User: Which surface does this nanobody cover on acyl carrier protein from Deinococcus geothermalis?

Target: MATFDEVKEVIVDKLGVDADKVTPEARFVEDLGADSLETVELIMGLEDKFGISISDEDAEKIRTVQAAVDYIGSKQ

Starting nanobody: EVQLVESGGGLVQPGGSLTLSCAASGFIVEDYPVAWYRQAPGKKRELVAGVSEDGNTHYMDSVKGRFTISRDNAKNSVYLQMNSLRAEDTAVYYCAAFHIWSPKNDYWGQGTLVTVSS

Modelled complex:
């Protein structure tokens, strides 16, 4: 089971952003400023943390913090 | 056939310099974010430096000011200039190119060993 806090840890680590900016509605690119390399690092970090595999199609849909939480929950 | 081939590793004294090369074949590397990773024995692989397809560069804190990542699109290559090398920089260095939002279709080289020792 993934929690918001566990996902937030990965986001802070991979994107180097303030934890206070990581809200459920925050968009990785538009709000948190992730570029292409940072998004790759984030996806890889989520796979490693939660022991899952994220398809290319699904990775494209993970645009907000809550979308990441919901996706990981659906795979566990 | 798609390949990334690293070169330029070797044995170097502390304070020395090396330039690592990552040559791509079978695809245009300019269109991809590219990063150098390293892995020392007993440690997890870590991001060292990267450059996005738009030219934005990223460095881990411990290498900022010492390492520079760059592209040479005419040679379809990416370079890592490593200056002021320290024992802690000893590792196998890997080059990777990533599809945006497609981590399963990434390309990795086989690695080049850098040893920093007196």
């Amino acid at each position: 089971m993934a929690t918001f806090d566990e996902v937030k840890e990965v986001i802070v680590d991979k994107l180097g952003v303030d934890a206070d900016k990581v809200t459920p509605e925050a968009r990785f690119v538009e709000d948190l400023g992730a570029d292409s390399l940072e998004t790759v690092e984030l996806i890889m970090g989520l796979e490693d943390k939660f022991g899952i595999s994220i398809s290319d199609e699904d990775a494209e849909k993970i645009r907000t913090v809550q979308a990441a939480v919901d996706y990981i929950g659906s795979k566990q | 056939e798609v390949q990334l081939v690293e070169s330029g590793g070797g044995l170097v004294q502390p304070g020395g310099s090396l330039t690592l090369s990552c040559a791509a074949s079978g695809f245009i590397v300019e269109d991809y974010p590219v990063a150098w990773y390293r892995q020392a024995p007993g440690k997890k692989r870590e991001l060292v430096a990267g450059v996005s397809e738009d030219g934005n560069t990223h460095y881990m804190d411990s290498v900022k000011g010492r390492f520079t990542i760059s592209r040479d699109n005419a040679k379809n290559s990416v370079y890592l200039q490593m200056n002021s090398l320290r024992a802690e920089d000893t590792a196998v260095y890997y080059c990777a190119a990533f599809h945006i939002w497609s981590p399963k279709n990434d390309y990795w080289g086989q690695g080049t060993l850098v040893t920093v020792s007196s």

Reply: It covers a largely helical, acidic face, including target Asp35 to Glu41, with hydrophobic Leu37 and Val40. Its CDR3 loop also reaches target Asp56, Glu60 and Arg63. Numbering is sequential along each chain, not by an antibody scheme. None of these binders has been made or tested; structures and binding effects alike are predictions.

User: What comes of a round giving the binder asparagine in place of Pro33, arginine in place of Ser52, glutamine in place of Trp101 and lysine in place of Ser102?

Reply: It scores below the starting design, which stays the baseline. Binder Pro33 originally rests on target Ser36 and Leu37, and binder Trp101 on target Glu60 and Arg63. The variant cannot be placed reliably, so its contacts are unknown.

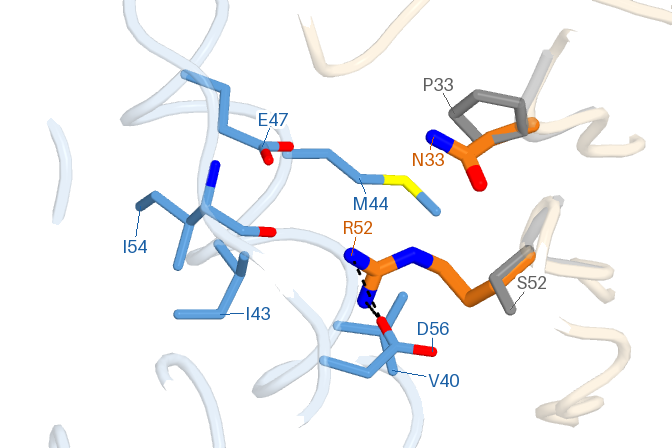
Arginine in place of Ser52 and asparagine in place of Pro33, old side chains gray and new orange, with target Val40, Met44, Glu47 and Asp56 in blue. In every panel, a dashed line is a polar contact in that particular model; the discussion ignores those that don't recur across predictions.

User: And asparagine in place of Pro33, serine in place of Asn56, lysine in place of Trp101 and glutamate in place of Ser102?

Reply: This underperforms badly in silico, with no dependable binding geometry. Both rounds make binder positions 33 and 101 polar, so lost packing is a possible cause.

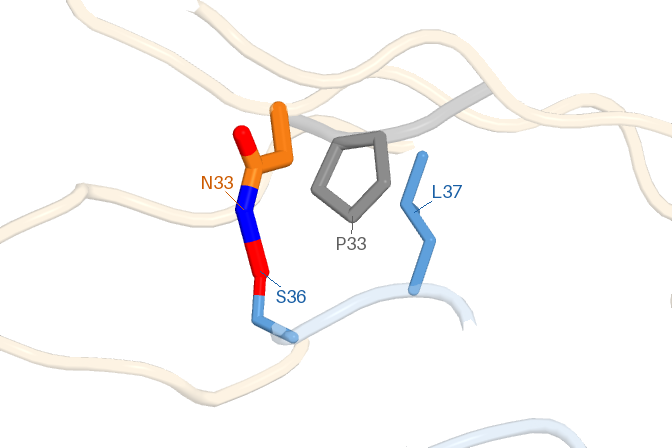
Asparagine in place of Pro33, with target Ser36 and Leu37.

User: How about arginine in place of His58, tyrosine in place of Trp101, glycine in place of Ser102 and phenylalanine in place of Lys104?

Reply: The set is predicted to impair binding. In the baseline, binder His58 hydrogen-bonds to target Asp35, and the backbone of binder Lys104 to target Asp56. The new arrangement is too uncertain to explain the loss.

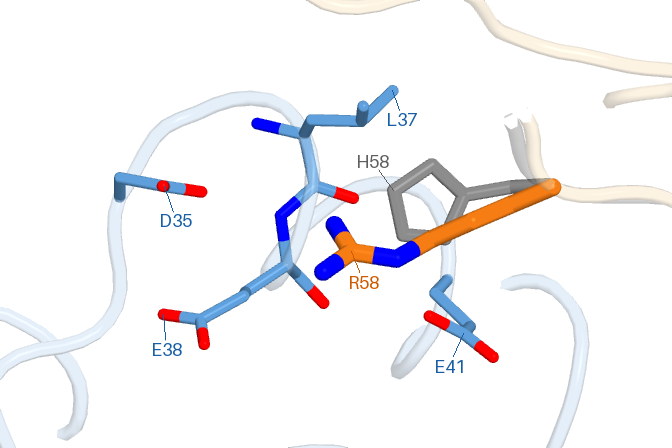
Arginine in place of His58, with target Asp35, Leu37 and Glu38.

User: What about isoleucine in place of Pro33 and leucine in place of Ser52?

Reply: The pair is predicted to stabilize the complex and joins the baseline. Isoleucine keeps proline's contacts with target Ser36 and Leu37, while leucine lies against target Asp35 and Leu37, where serine only grazed the surface. Together they probably bury target Leu37 better.

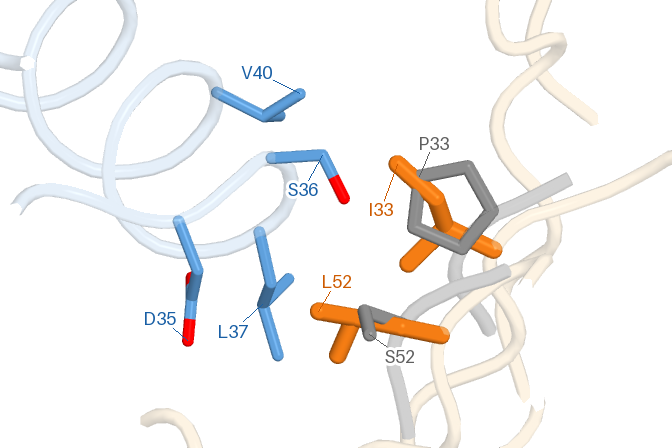
Isoleucine in place of Pro33 and leucine in place of Ser52, with target Asp35, Ser36 and Leu37.

User: Leucine in place of Gly50, tryptophan in place of Pro103, alanine in place of Lys104 and arginine in place of Asn105?

Reply: These score far below the baseline, and no clear pose emerges. Alanine cannot keep the salt bridge binder Lys104 now makes with target Glu47, and the larger residues at 50 and 103 may crowd target Leu37 and Val40.

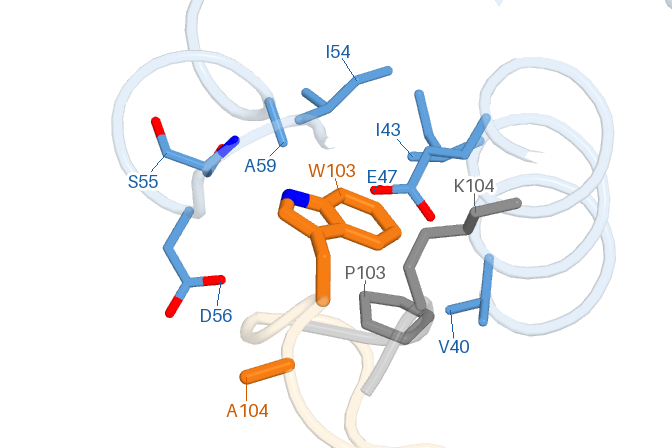
Tryptophan in place of Pro103 and alanine in place of Lys104, with target Val40, Glu47 and Asp56.

User: Arginine in place of His58, phenylalanine in place of Lys104, lysine in place of Asn105 and arginine in place of Asp106?

Reply: This is predicted to improve binding greatly and becomes the baseline. The nanobody shifts, and its Arg58 makes a salt bridge to target Asp35 where histidine made a hydrogen bond. Phenylalanine gives up lysine's salt bridge but spreads across target Ile43, Asp56, Ala59 and Glu60. Binder Lys105 only brushes the target.

Binder Asp106 had no stable partner, whereas arginine pairs with target Glu47 and Asp56 and hydrogen-bonds to the backbone of target Ile54. That charge reversal plausibly suits the acidic patch, though this round cannot apportion credit.

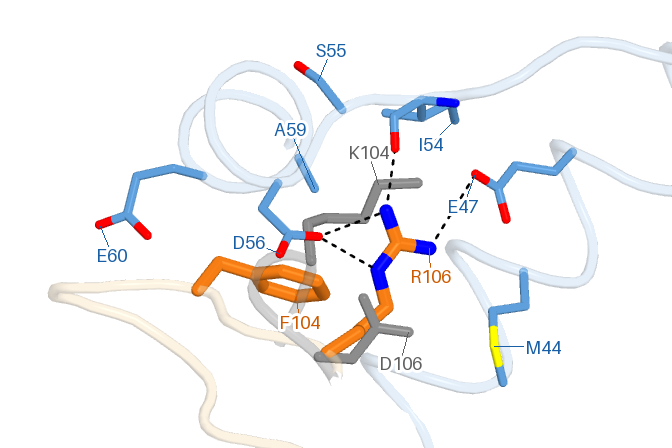
Phenylalanine in place of Lys104 and arginine in place of Asp106, with target Glu47, Ile54, Asp56 and Glu60.

User: What happens with leucine in place of Glu53, isoleucine in place of Arg58, tryptophan in place of Phe98 and asparagine in place of Phe104?

Reply: They are expected to hurt severely. The model settles on no pose, but these side chains cannot reproduce the hydrogen bond to target Ser36, the salt bridge to target Asp35 or the aromatic packing on target Ile43.

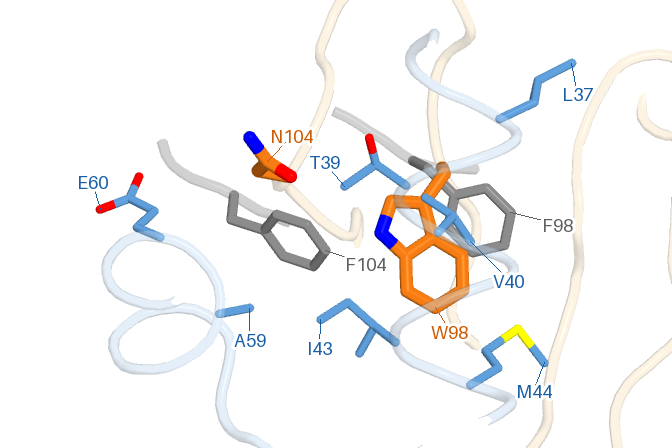
Asparagine in place of Phe104 and tryptophan in place of Phe98, with target Val40, Ile43 and Ala59.

User: Glutamate in place of Arg58, tyrosine in place of Trp101, glycine in place of Pro103 and arginine in place of Lys105?

Reply: The variant scores far below the baseline, and its placement is unresolved. Glutamate may repel target Asp35, arginine's former partner.

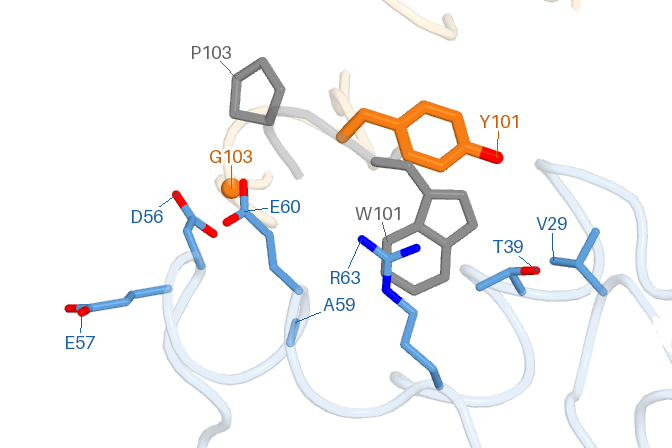
Tyrosine in place of Trp101 and glycine in place of Pro103, with target Thr39, Glu60 and Arg63.

User: And glutamate in place of both Leu52 and Arg58, valine in place of Ile100 and tyrosine in place of Trp101?

Reply: This is predicted to destabilize the complex substantially. Both glutamates still touch target Leu37, but the salt bridge to target Asp35 disappears and binder Glu52 sits near that same acid, suggesting repulsion. The tyrosine finds no lasting contact.

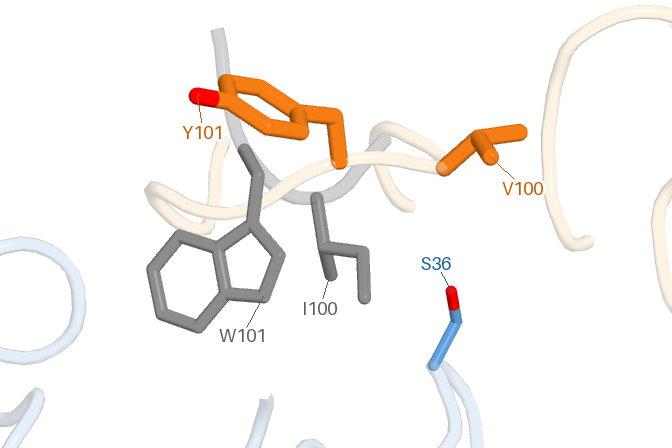
Tyrosine in place of Trp101 and valine in place of Ile100, with target Ser36.

User: Valine in place of Ile100 and glycine in place of Pro103?

Reply: The prediction is essentially unchanged, so the baseline stays. Valine keeps target Ser36 and trades target Val40 for Thr39. Glycine, like proline, only skims target Glu60.

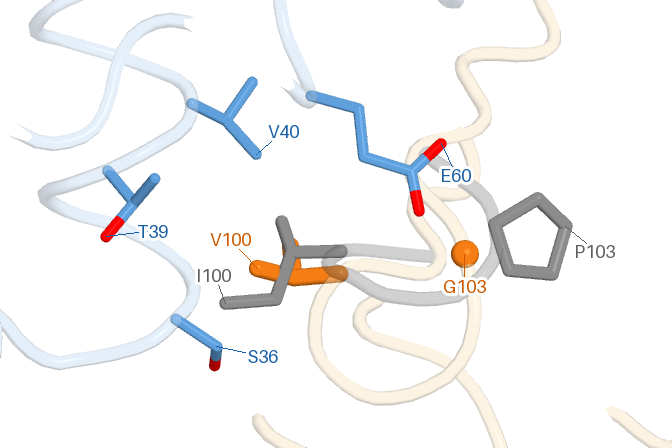
Valine in place of Ile100 and glycine in place of Pro103, with target Ser36, Thr39, Val40 and Glu60.

User: How about tyrosine in place of Trp101 with glycine in place of Pro103?

Reply: That pair underperforms in silico. Tryptophan lay against target Thr39, Glu60 and Arg63, but tyrosine sits on target Ser36. Binder Ser102 and Phe104 also lose their backbone hydrogen bonds to target Glu60, perhaps because glycine loosens the loop.

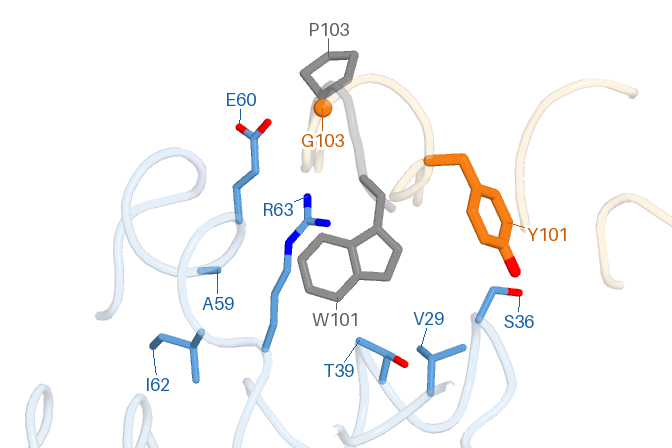
Tyrosine in place of Trp101 and glycine in place of Pro103, with target Ser36, Thr39, Glu60 and Arg63.

User: Methionine in place of Arg106?

Reply: It is expected to hurt. Methionine touches target Val40 and Ile43 and keeps the backbone hydrogen bond to target Asp56, but loses the salt bridges to target Glu47 and Asp56. Hydrophobic contact apparently cannot replace charge pairing here.

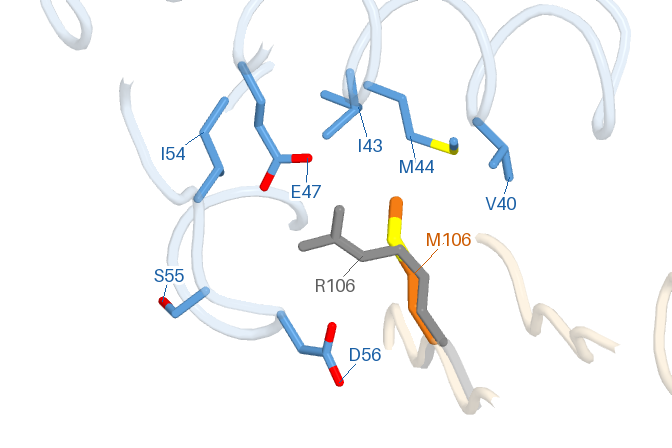
Methionine in place of Arg106, with target Val40, Ile43, Glu47 and Asp56.

User: Lysine in place of Phe104?

Reply: This reversion is predicted to impair binding sharply. Lysine contacts target Asp56 but leaves target Ile43, Ala59 and Glu60, and binder Trp101 loses some packing too. Even amid acidic residues, this spot seems to prefer a hydrophobic ring to a positive charge.

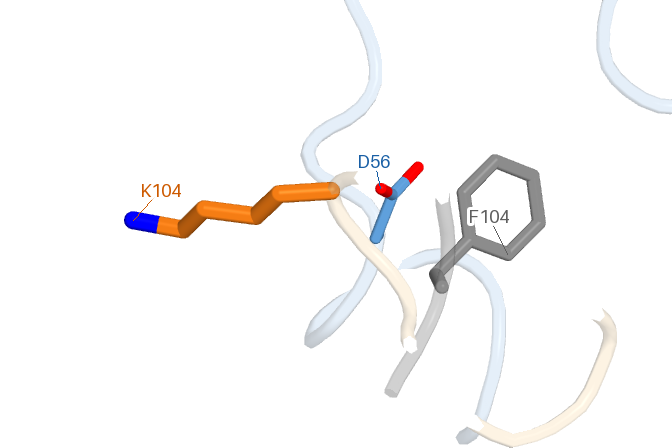
Lysine in place of Phe104, with target Asp56.

User: What about tyrosine in place of Trp101 alone?

Reply: It slightly outperforms the baseline in silico and is carried forward. Tyrosine keeps the contacts with target Thr39, Glu60 and Arg63, adds target Val29, and hydrogen-bonds to the backbone of target Ile62, presumably through its hydroxyl. This implicates the glycine in the earlier pairing with binder Gly103.

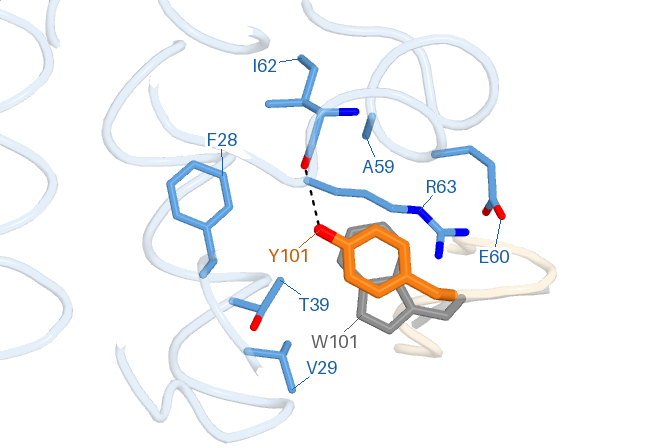
Tyrosine in place of Trp101, with target Val29, Thr39, Glu60, Ile62 and Arg63.

User: Aspartate in place of Glu30 and glycine in place of Ser102?

Reply: Together they score below the baseline. Neither acid at binder position 30 steadily engages the target. Glycine loses serine's backbone hydrogen bond to target Glu60, and binder Tyr101 slips off target Thr39 and Glu60.

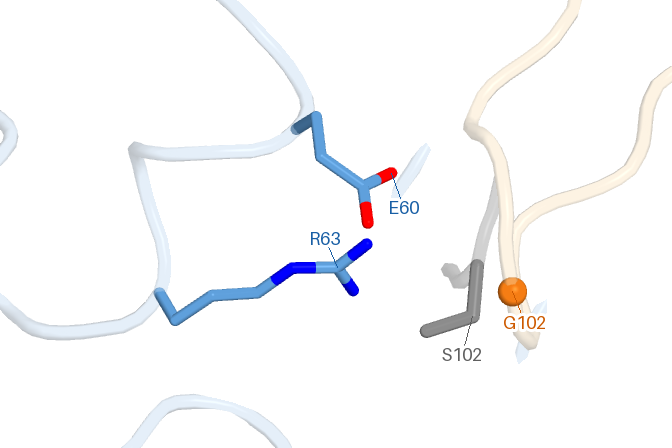
Glycine in place of Ser102, with target Glu60 and Arg63.

User: Histidine in place of both Glu53 and Ser102, serine in place of Ile100 and aspartate in place of Tyr101?

Reply: These are predicted to destabilize the complex severely. The histidines lose the hydrogen bonds to target Ser36 and Glu60, and aspartate keeps none of tyrosine's contacts. Serine exchanges isoleucine's packing for a backbone hydrogen bond to target Ser36, seemingly too little compensation.

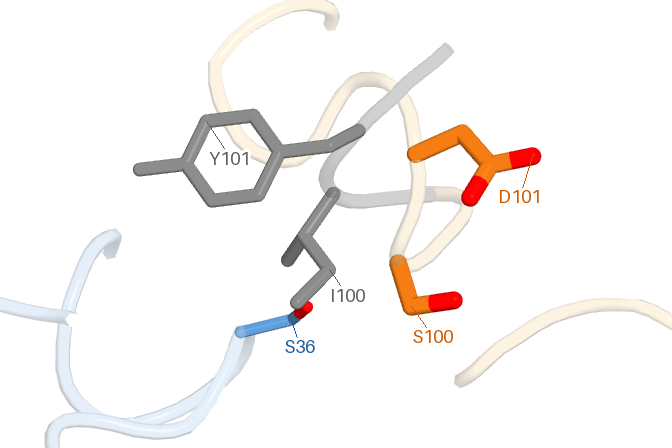
Aspartate in place of Tyr101 and serine in place of Ile100, with target Ser36.

User: And glycine in place of Ser102 by itself?

Reply: It underperforms in silico. The backbone hydrogen bond to target Glu60 goes again, and binder Tyr101 loses its hold on target Thr39, Glu60 and Ile62. Glycine has the same backbone atoms, so added flexibility is a likely cause.

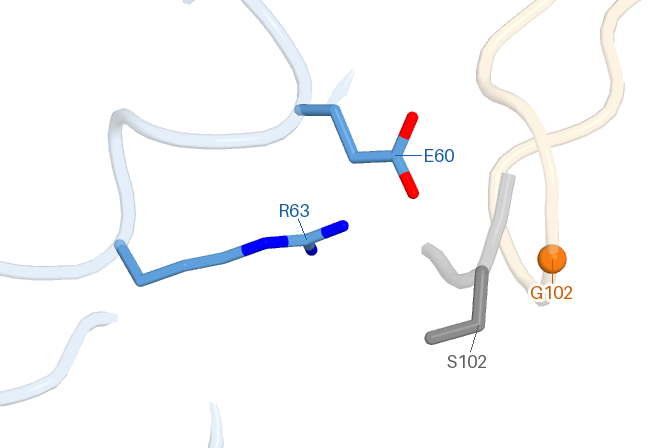
Glycine in place of Ser102, with target Glu60 and Arg63.

User: What do valine in place of Ile100 and glycine in place of Pro103 do on this baseline?

Reply: They score slightly below it and are not kept. Valine lacks isoleucine's contact with target Thr39, and binder Tyr101 moves from target Thr39, Glu60 and Ile62 toward target Ser36. The pair was neutral alongside tryptophan, so tyrosine may depend more on loop shape.

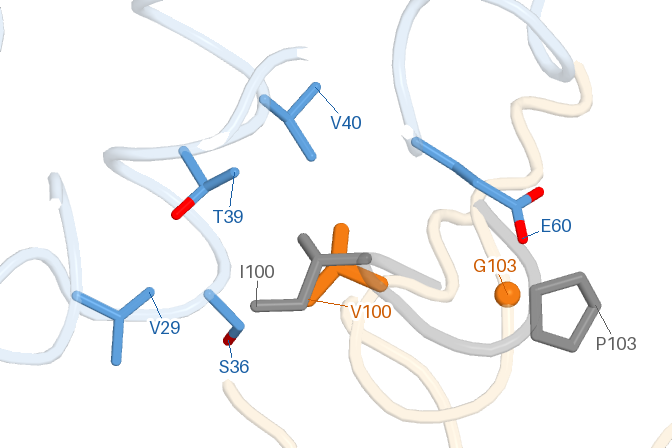
Valine in place of Ile100 and glycine in place of Pro103, with target Ser36, Thr39 and Glu60.

User: Which design comes out best, and what does this target want from a binder?

Reply: The best carries Ile33, Leu52, Arg58, Tyr101, Phe104, Lys105 and Arg106. It scores far above the start, with a confidently predicted interface.

Its sequence: EVQLVESGGGLVQPGGSLTLSCAASGFIVEDYIVAWYRQAPGKKRELVAGVLEDGNTRYMDSVKGRFTISRDNAKNSVYLQMNSLRAEDTAVYYCAAFHIYSPFKRYWGQGTLVTVSS

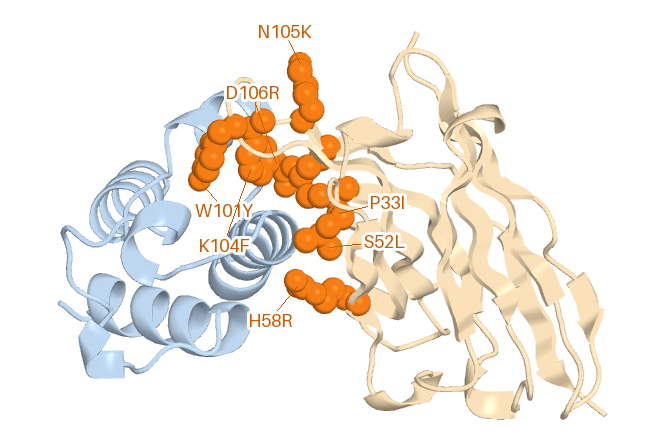
The final complex, target pale blue and binder pale orange, with side chains that differ from the start as orange spheres.

The predictions favor a hydrophobic ring at binder position 104, against target Ile43 and Ala59, and arginine at binder position 106, pairing with target Glu47 and Asp56. At binder position 101 they favor an aromatic residue reaching target Thr39, Glu60 and Arg63, with tyrosine slightly ahead of tryptophan. Single mutations support each of these.

They also favor aliphatic side chains at binder positions 33 and 52 around target Leu37, and binder Arg58 beside target Asp35, although that evidence comes only from combined mutations.

They disfavor acids facing target Asp35, lysine in place of Phe104, loss of the charge at binder position 106, and glycine at binder position 102 or, alongside Tyr101, at 103.